Target: DUF1801 domain-containing protein, from Deltaproteobacteria bacterium: MPPEPVVDAWLTGLNHPQEAVIAAVRQLVLTADPRVSEGLKWNAGSFRHRDWFATFRVVGPKGPGPVQLVIHRGAKPQPDAPRPDDPAGLLRWQAPDRALITFADLAAVEAHATPLQDLVRAWLDGMPRPL
Starting binder, a nanobody, with each chain numbered sequentially: QVKLEESGGGLVQAGGSLRLSCAASERISSRLFTAWFRQAPGAEREFVAVINWSGDNIYYADSVKGRFTISRDNAKVTVYLQMNNLKREDTAVYFCAVANAYSGYVLESDVFYWGQGTQVTVSS

Predicted complex (target, then binder):
């Protein structure tokens, strides 16, 4: 998928010391499935299919933070949403419908590329239809 | 260290209004959000409302939607919660928080700084 200019501007504007890690995760999520698009939501690069389902968590209270991706079900809580299999153990659950993935470095992104993309596809399959 | 101070709580009759203020001791990063939480006696602390720096990302808990309005004055480094048509179930300690946000609600695990809280008591 071609990157969105507004997301490129957001990433460049962060001056994040792990920009390359963020860019690698972004590319993996965008290419995981043709249903995925990107944009800005919640002051960060975010990914969407019908509703928003993932958002970068890369800023802490005093500036750049660890590179993390929040996997979620959009604007309203969905406590009954299905949880996908996670054989690689990528997800740290924080609520019934929200989990966190942490990427320490590029090696971690590369090592988990396939399970991340499998997880994204499974997460999308669990997204409710809008109408 | 950022300090958050809530004010404006008190005793009010059902159907009444209060305006809470949350003043920060120093400027908060424009990449962070300010939220209100509340905790009724014997209950878990629950999300109420959240606003970003520019004021264009605002979300409310369903229980307060239409009755409460969150707003901000960036020059005063202050966030407000206007509470109208108050009900007995709105009785709680209200907390200001600075946090990340990633969906239409904020978890306590998203919070970096908490205020000390201000009591709101709604009588019949």
């Amino acid at each position: 998928m071609p990157p969105e200019p507004v997301v490129d501007a957001w990433l460049t504007g962060l001056n994040h010391p792990q920009e390359a890690v963020i860019a690698a995760v972004r590319q993996l999520v965008l290419t995981a499935d043709p249903r995925v698009s990107e944009g800005l939501k919640w002051n960060a690069g975010s990914f969407r299919h019908r509703d928003w389902f993932a958002t970068f968590r890369v800023v802490g209270p005093k500036g750049p933070g660890p590179v993390q991706l929040v996997i979620h079900r959009g604007a309203k809580p969905q406590p009954d949403a299905p949880r996908p299999d996670d054989p690689a153990g990528l997800l740290r659950w924080q609520a019934p419908d929200r989990a966190l993935i942490t990427f320490a470095d590029l090696a971690a992104v590369e090592a988990h590329a396939t399970p991340l993309q499998d997880l994204v596809r499974a997460w999308l399959d669990g997204m409710p239809r809008p109408l | 260290q950022v300090k958050l101070e809530e004010s404006g709580g008190g005793l009010v009759q059902a159907g009444g209004s209060l305006r809470l203020s949350c003043a920060a001791s120093e400027r908060i990063s424009s990449r962070l959000f300010t939220a209100w939480f509340r905790q009724a006696p014997g209950a878990e602390r629950e999300f109420v409302a959240v606003i970003n720096w520019s004021g264009d990302n605002i979300y409310y808990a369903d229980s307060v939607k239409g009755r409460f309005t969150i707003s901000r004055d960036n020059a005063k480094v202050t966030v407000y919660l206007q509470m109208n048509n108050l009900k007995r179930e709105d009785t709680a300690v209200y907390f200001c928080a600075v946090a990340n946000a990633y969906s239409g609600y904020v978890l306590e695990s998203d919070v970096f700084y908490w205020g000390q809280g201000t009591q709101v008591t709604v009588s019949s």

The structures and binding effects described here are all computed predictions; none has been measured.

## Trial 1: N52→R, Y102→E, S109→P

Problem: The parent is the starting nanobody. What happens when N52 in CDR2 becomes arginine while, in CDR3, Y102 becomes glutamate and S109 becomes proline?

Solution: The trio ranks lower than the parent, which stays. In the parent, N52 hydrogen-bonds to target N43, and Y102 packs on target T55, R57 and V70 with hydrogen bonds to R57 and H72. S109 makes only slight contact. The variant has no reliable predicted placement, so no new contacts can be read, and the loss cannot be pinned on one substitution.

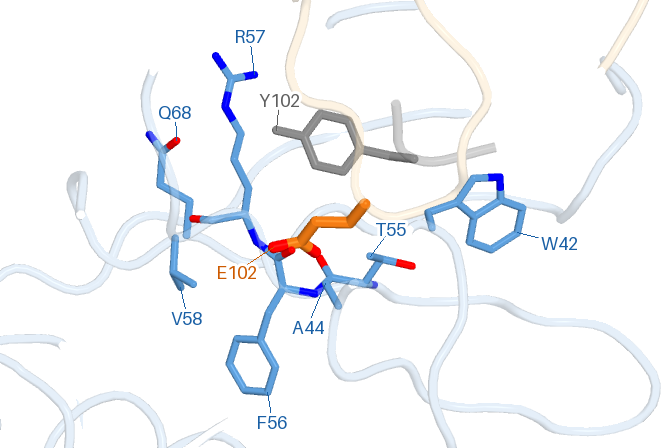
Binder Y102→E, with the old side chain gray, the new one orange and target residues blue, including T55, R57 and Q68; the variant is laid onto the earlier design's pose. Only one of the repeated predictions is pictured each time, with dashes for its possible hydrogen bonds; the text follows the consensus of the predictions, so the two can differ.

## Trial 2: L32→F, N57→F, Y105→G

Problem: Two phenylalanines enter, at L32 in CDR1 and N57 in CDR2, and Y105 in CDR3 shrinks to glycine. How does the parent compare?

Solution: The score barely separates them, and the parent stays. F32 packs on target G60 and P61, where L32 touched P61, and F57 packs on W42. Against that, G105 loses Y105's packing on P77 and its hydrogen bond to D97, and the neighboring R31 and N52 lose contacts too. Gains and losses may roughly cancel.

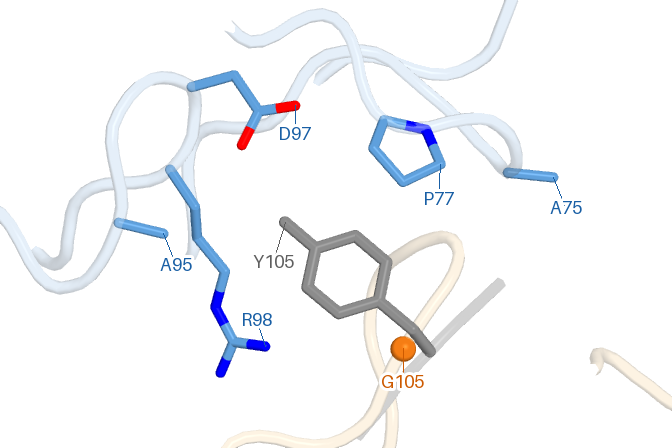
Binder Y105→G near target A75, P77, A95, D97 and R98.

## Trial 3: F33→N, Y102→W, Y105→R

Problem: F33 in CDR1 becomes asparagine; in CDR3, Y102 becomes tryptophan and Y105 becomes arginine. Does this set suit the target?

Solution: By the score it is superior, and all three substitutions carry forward into a new parent. N33 still packs on target W42 and adds a hydrogen bond to N43. W102 packs on T55, V70, H72, G74 and R98, giving up Y102's hydrogen bonds. R105 keeps contact with P77, adds A75, and forms a salt bridge with D97. Arginine's positive charge probably suits that acidic residue, though the three changes were not separated.

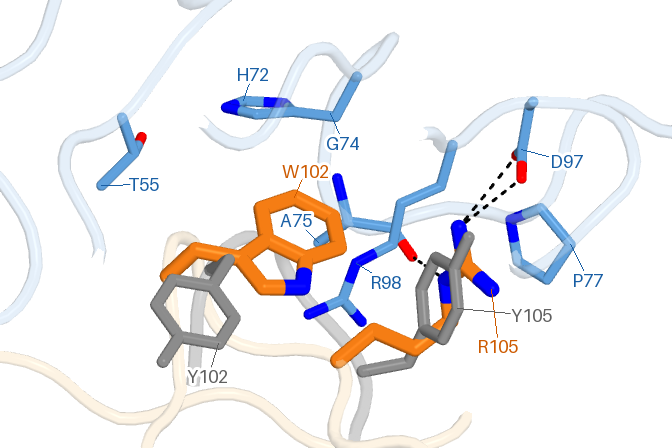
Binder Y102→W and Y105→R among target T55, H72, G74, A75, P77, D97 and R98.

## Trial 4: S109→D, D110→I, F112→M

Problem: Three neighbors late in CDR3 change: S109 to aspartate, D110 to isoleucine and F112 to methionine. What does the swap do?

Solution: The predicted effect is strongly negative, and the parent stays. D110 had formed salt bridges with target R57 and R98, while F112 packed on G60 and P61. The variant's placement is too uncertain to show what replaces them. One likely factor is that isoleucine carries no charge to offer two arginines, but the substitutions came together.

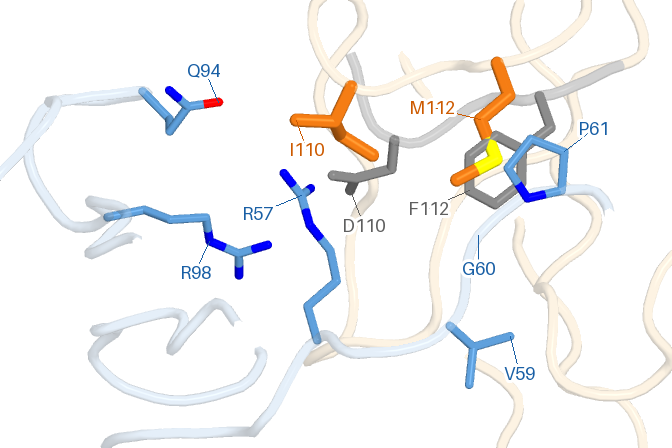
Binder D110→I and F112→M beside target R57, V59, G60, P61, Q94 and R98.

## Trial 5: Y59→K, W102→R, F112→N

Problem: Lysine replaces Y59 in CDR2, arginine replaces W102 and asparagine replaces F112, both in CDR3. Can the interface take more polar side chains at these points?

Solution: Not as a set: it ranks far lower, and the parent is kept. Y59 had packed on target A75, W102 on a patch from T55 to R98, and F112 on G60 and P61. None of these contacts can be traced in the variant, whose pose is unreliable. R102 would bring positive charge near target R57 and R98, a plausible source of repulsion.

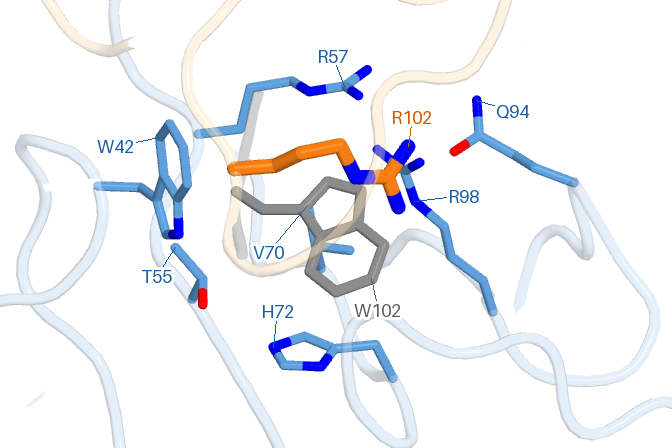
Binder W102→R near target W42, T55, R57, V70, H72, Q94 and R98, with the variant laid onto the earlier design's pose.

## Trial 6: I51→L, S103→I, D110→P

Problem: I51 in CDR2 becomes leucine, and in CDR3 S103 becomes isoleucine and D110 becomes proline. Where does this leave the design?

Solution: Far inferior by the score, so the parent is unchanged. I51 had only a light touch on target W42, and S103 held W42 through a backbone hydrogen bond. D110 supplied the salt bridges with R57 and R98. Proline cannot supply that charge, which may contribute, but the model gives no dependable pose to confirm it.

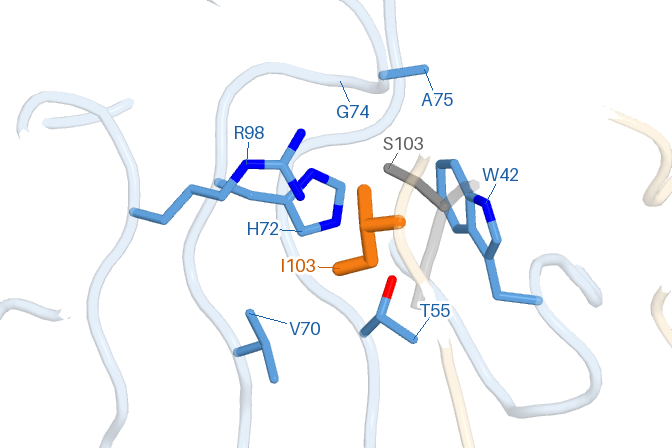
Binder S103→I near target W42, T55, V70, H72, G74, A75 and R98.

## Trial 7: I58→Y, G104→L, D110→N

Problem: I58 in CDR2 becomes tyrosine, G104 in CDR3 becomes leucine, and D110 becomes asparagine, close to aspartate in size but uncharged. Is the set tolerated?

Solution: It ranks far lower, and the parent stays. I58 and G104 had each made only marginal contact with target W42, whereas D110 bridged R57 and R98. Losing the negative charge is a reasonable suspect, yet two larger side chains arrived with it and the new placement cannot be trusted.

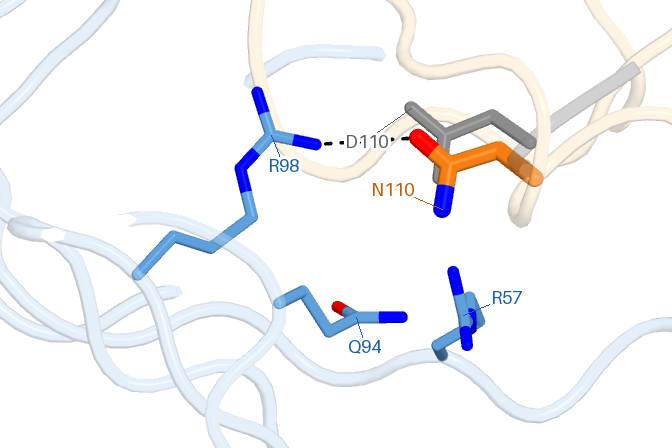
Binder D110→N facing target R57, Q94 and R98.

## Trial 8: N100→F

Problem: One substitution, in CDR3: N100, a small polar residue, becomes phenylalanine. What does the exchange do?

Solution: Essentially nothing to the ranking, and the parent is retained. N100's side chain had hydrogen-bonded to the backbone of target V59. F100 instead packs on F56, R57 and V70. A polar contact seems to be traded for a hydrophobic one of similar predicted value.

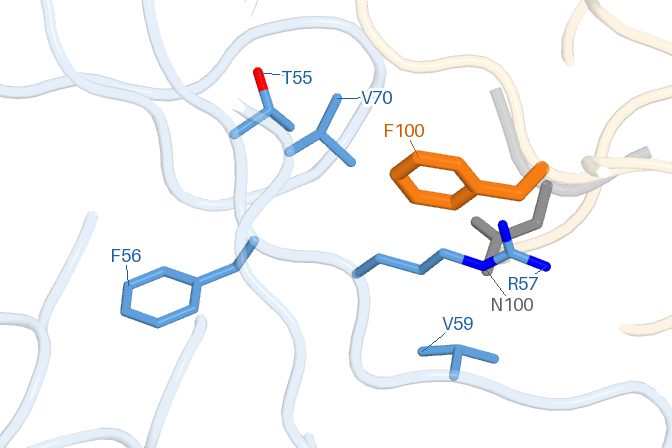
Binder N100→F among target T55, F56, R57, V59 and V70.

## Trial 9: Y59→M

Problem: Again a single substitution, now in CDR2: Y59 becomes methionine. Does the aromatic ring matter here?

Solution: Little, by the score: the two designs rank about level, and the parent stays. Both side chains pack on target A75, which may be why the swap is tolerated. Elsewhere, W102 exchanges contact with H72 for R57, and R105 loses its hydrogen bond to the backbone of A75.

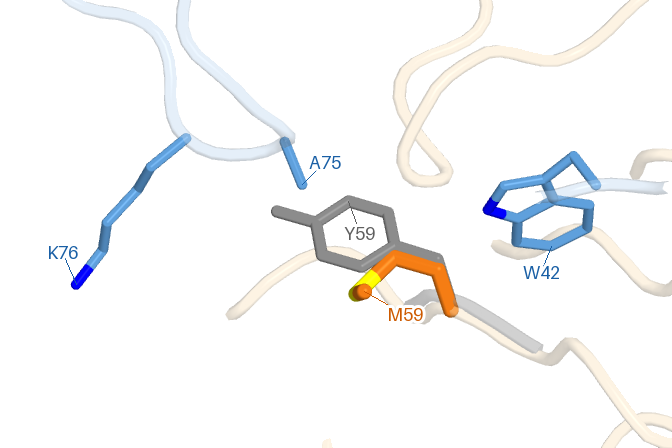
Binder Y59→M near target W42, A75 and K76.

## Trial 10: N33→F, N100→Q, R105→P

Problem: N33 in CDR1 returns to phenylalanine, while in CDR3 N100 becomes glutamine and R105 becomes proline. How does the set fare?

Solution: The predicted effect is negative and large; the parent holds. N33 had packed on target W42 and hydrogen-bonded to N43, N100 had bonded to the backbone of V59, and R105 had paired with D97 while packing on A75 and P77. With no credible pose, their fate is unknown. Proline's lack of charge opposite D97 may be part of the cause.

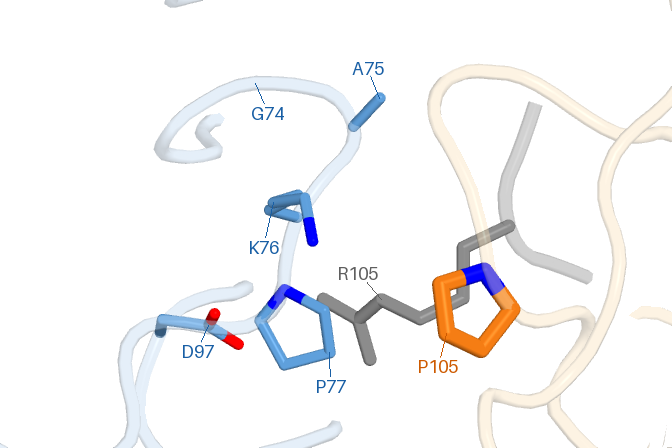
Binder R105→P near target G74, A75, K76, P77 and D97.

## Trial 11: N33→D, V50→F, A101→V

Problem: N33 becomes aspartate, V50 in CDR2 becomes phenylalanine, and A101 in CDR3 becomes valine. What follows?

Solution: The design drops far down the ranking, and the parent stays. D33 only grazes target N43, losing N33's packing on W42, and F50 loses V50's contact with W42. V101 touches W42 as lightly as A101 did. R31 also gives up its hydrogen bond to the backbone of G13. Phenylalanine may simply be too large for valine's place, but its share of the loss is untested.

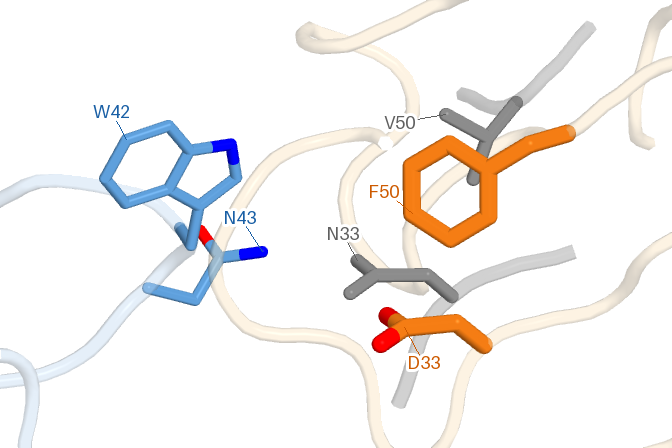
Binder N33→D and V50→F beside target W42 and N43.

## Trial 12: L32→I, N33→Q, Y59→I

Problem: L32 and N33 in CDR1 become isoleucine and glutamine, and Y59 in CDR2 becomes isoleucine. Do these modest changes preserve the fit?

Solution: The variant ranks lower, and the parent remains. I32 packs on target V59, G60 and P61, but Q33 no longer holds W42 or N43, and I59 loses A75. V50 and N52 come away from W42 as well. Glutamine's extra length may misplace its polar end, though the set cannot isolate this.

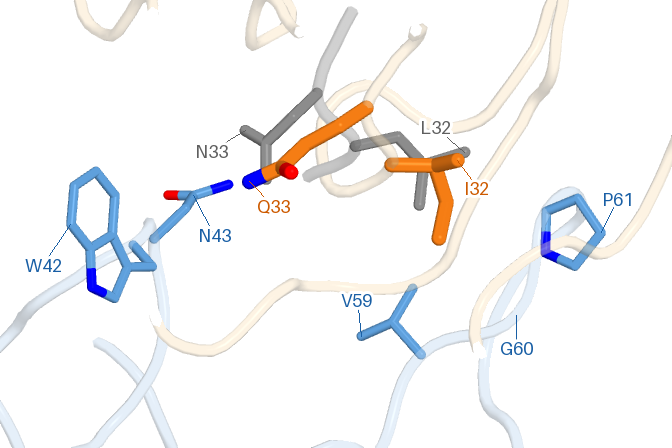
Binder L32→I and N33→Q near target W42, N43, V59, G60 and P61.

## Trial 13: W102→D

Problem: A lone substitution in CDR3 turns W102, large and aromatic, into small, acidic aspartate. Which does the site prefer?

Solution: Aspartate ranks higher, and D102 carries forward in the new parent. W102 had packed on target T55, V70, H72, G74 and R98. D102 packs on T55, R57 and V70 and forms a salt bridge with R57. Opposite charges probably outweigh the lost aromatic surface. N100 loses its hydrogen bond to V59's backbone, while N52 gains one to N43.

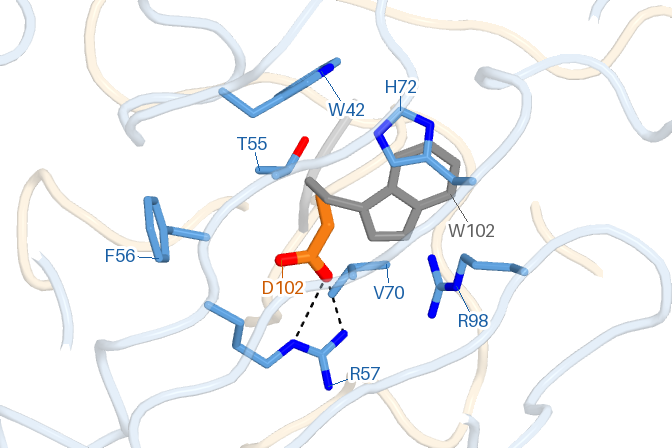
Binder W102→D among target W42, T55, F56, R57, V70, H72 and R98.

## Trial 14: S30→R, N52→D, S103→T

Problem: S30 in CDR1 becomes arginine, N52 in CDR2 becomes aspartate, and S103 in CDR3 becomes threonine. What does the combination do?

Solution: It is superior by the score, and all three substitutions join the parent. R30 finds no lasting target contact. D52 keeps N52's packing on target W42 and hydrogen bond to N43. T103 packs on H72 but drops S103's contact with G74 and backbone pairing with A75. S109 gains a hydrogen bond to Q94. These mixed changes do not clearly explain the gain.

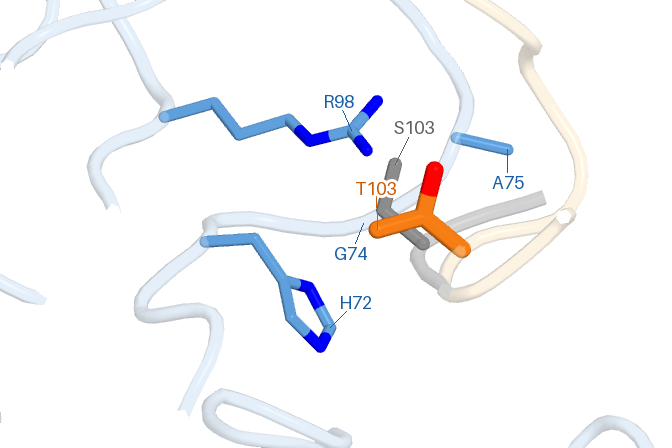
Binder S103→T near target H72, G74, A75 and R98.

## Trial 15: N57→F, I58→T, R105→P

Problem: In CDR2, N57 becomes phenylalanine and I58 becomes threonine; in CDR3, R105 becomes proline. How does this compare with the parent?

Solution: It ranks far lower, and the parent stands. F57 packs on target W42 just as N57 did, and T58 loses only a faint touch. P105 keeps A75 but loses P77, the salt bridge with D97 and the hydrogen bonds. The missing charge is a likely contributor, although N33, V50 and D52 also lose W42.

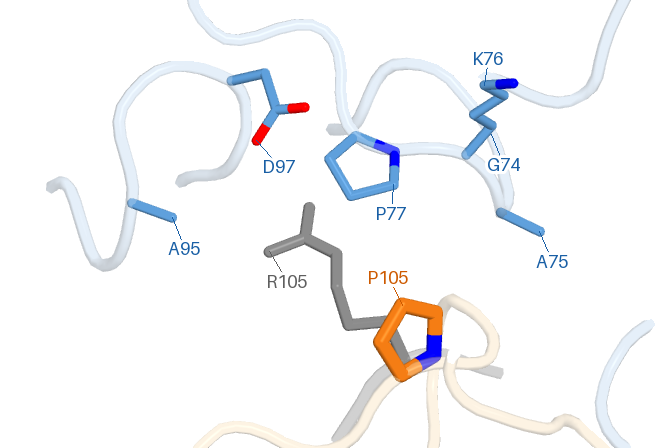
Binder R105→P near target G74, A75, K76, P77, A95 and D97.

## What this target wants from a binder

The best design is the one from trial 14, predicted to rank far above the start. It carries S30→R, F33→N, N52→D, Y102→D, S103→T and Y105→R: QVKLEESGGGLVQAGGSLRLSCAASERISRRLNTAWFRQAPGAEREFVAVIDWSGDNIYYADSVKGRFTISRDNAKVTVYLQMNNLKREDTAVYFCAVANADTGRVLESDVFYWGQGTQVTVSS

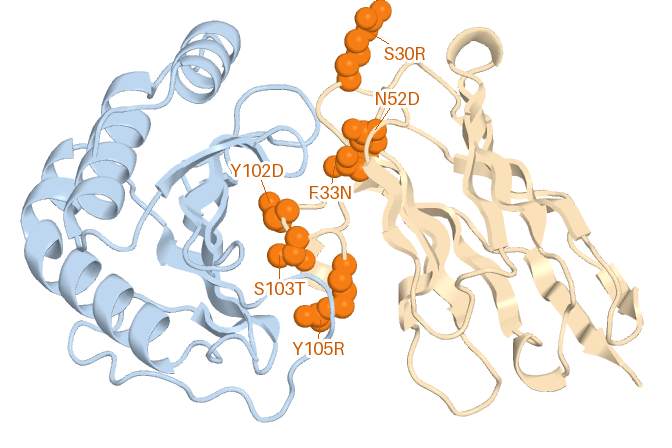
The whole final complex, with the target pale blue, the binder pale orange and the side chains that differ from the start shown as orange spheres.

The predictions favor matching charge in CDR3. Acidic side chains at 102 and 110 face target R57 and R98, and arginine at 105 faces D97. The evidence is clearest at 102, where aspartate beats tryptophan in a single substitution; glutamate and arginine there appear only in losing sets. Every replacement of D110 (isoleucine, proline, asparagine) sits in a set that ranks far lower, as does each proline at 105, but none was tested alone.

Around target W42 and N43, they favor asparagine at 33, valine at 50 and aspartate at 52, with less certainty because these changes came in groups. Near V59, G60 and P61, nonpolar L32 and F112 fit well, and R31 reaches G13's backbone.

Some positions are forgiving: N100 accepts phenylalanine and Y59 accepts methionine with little change. What to avoid, on this evidence, is stripping charge from 105 or 110, placing positive charge at 102, or enlarging V50, with the last three cautions resting on grouped substitutions.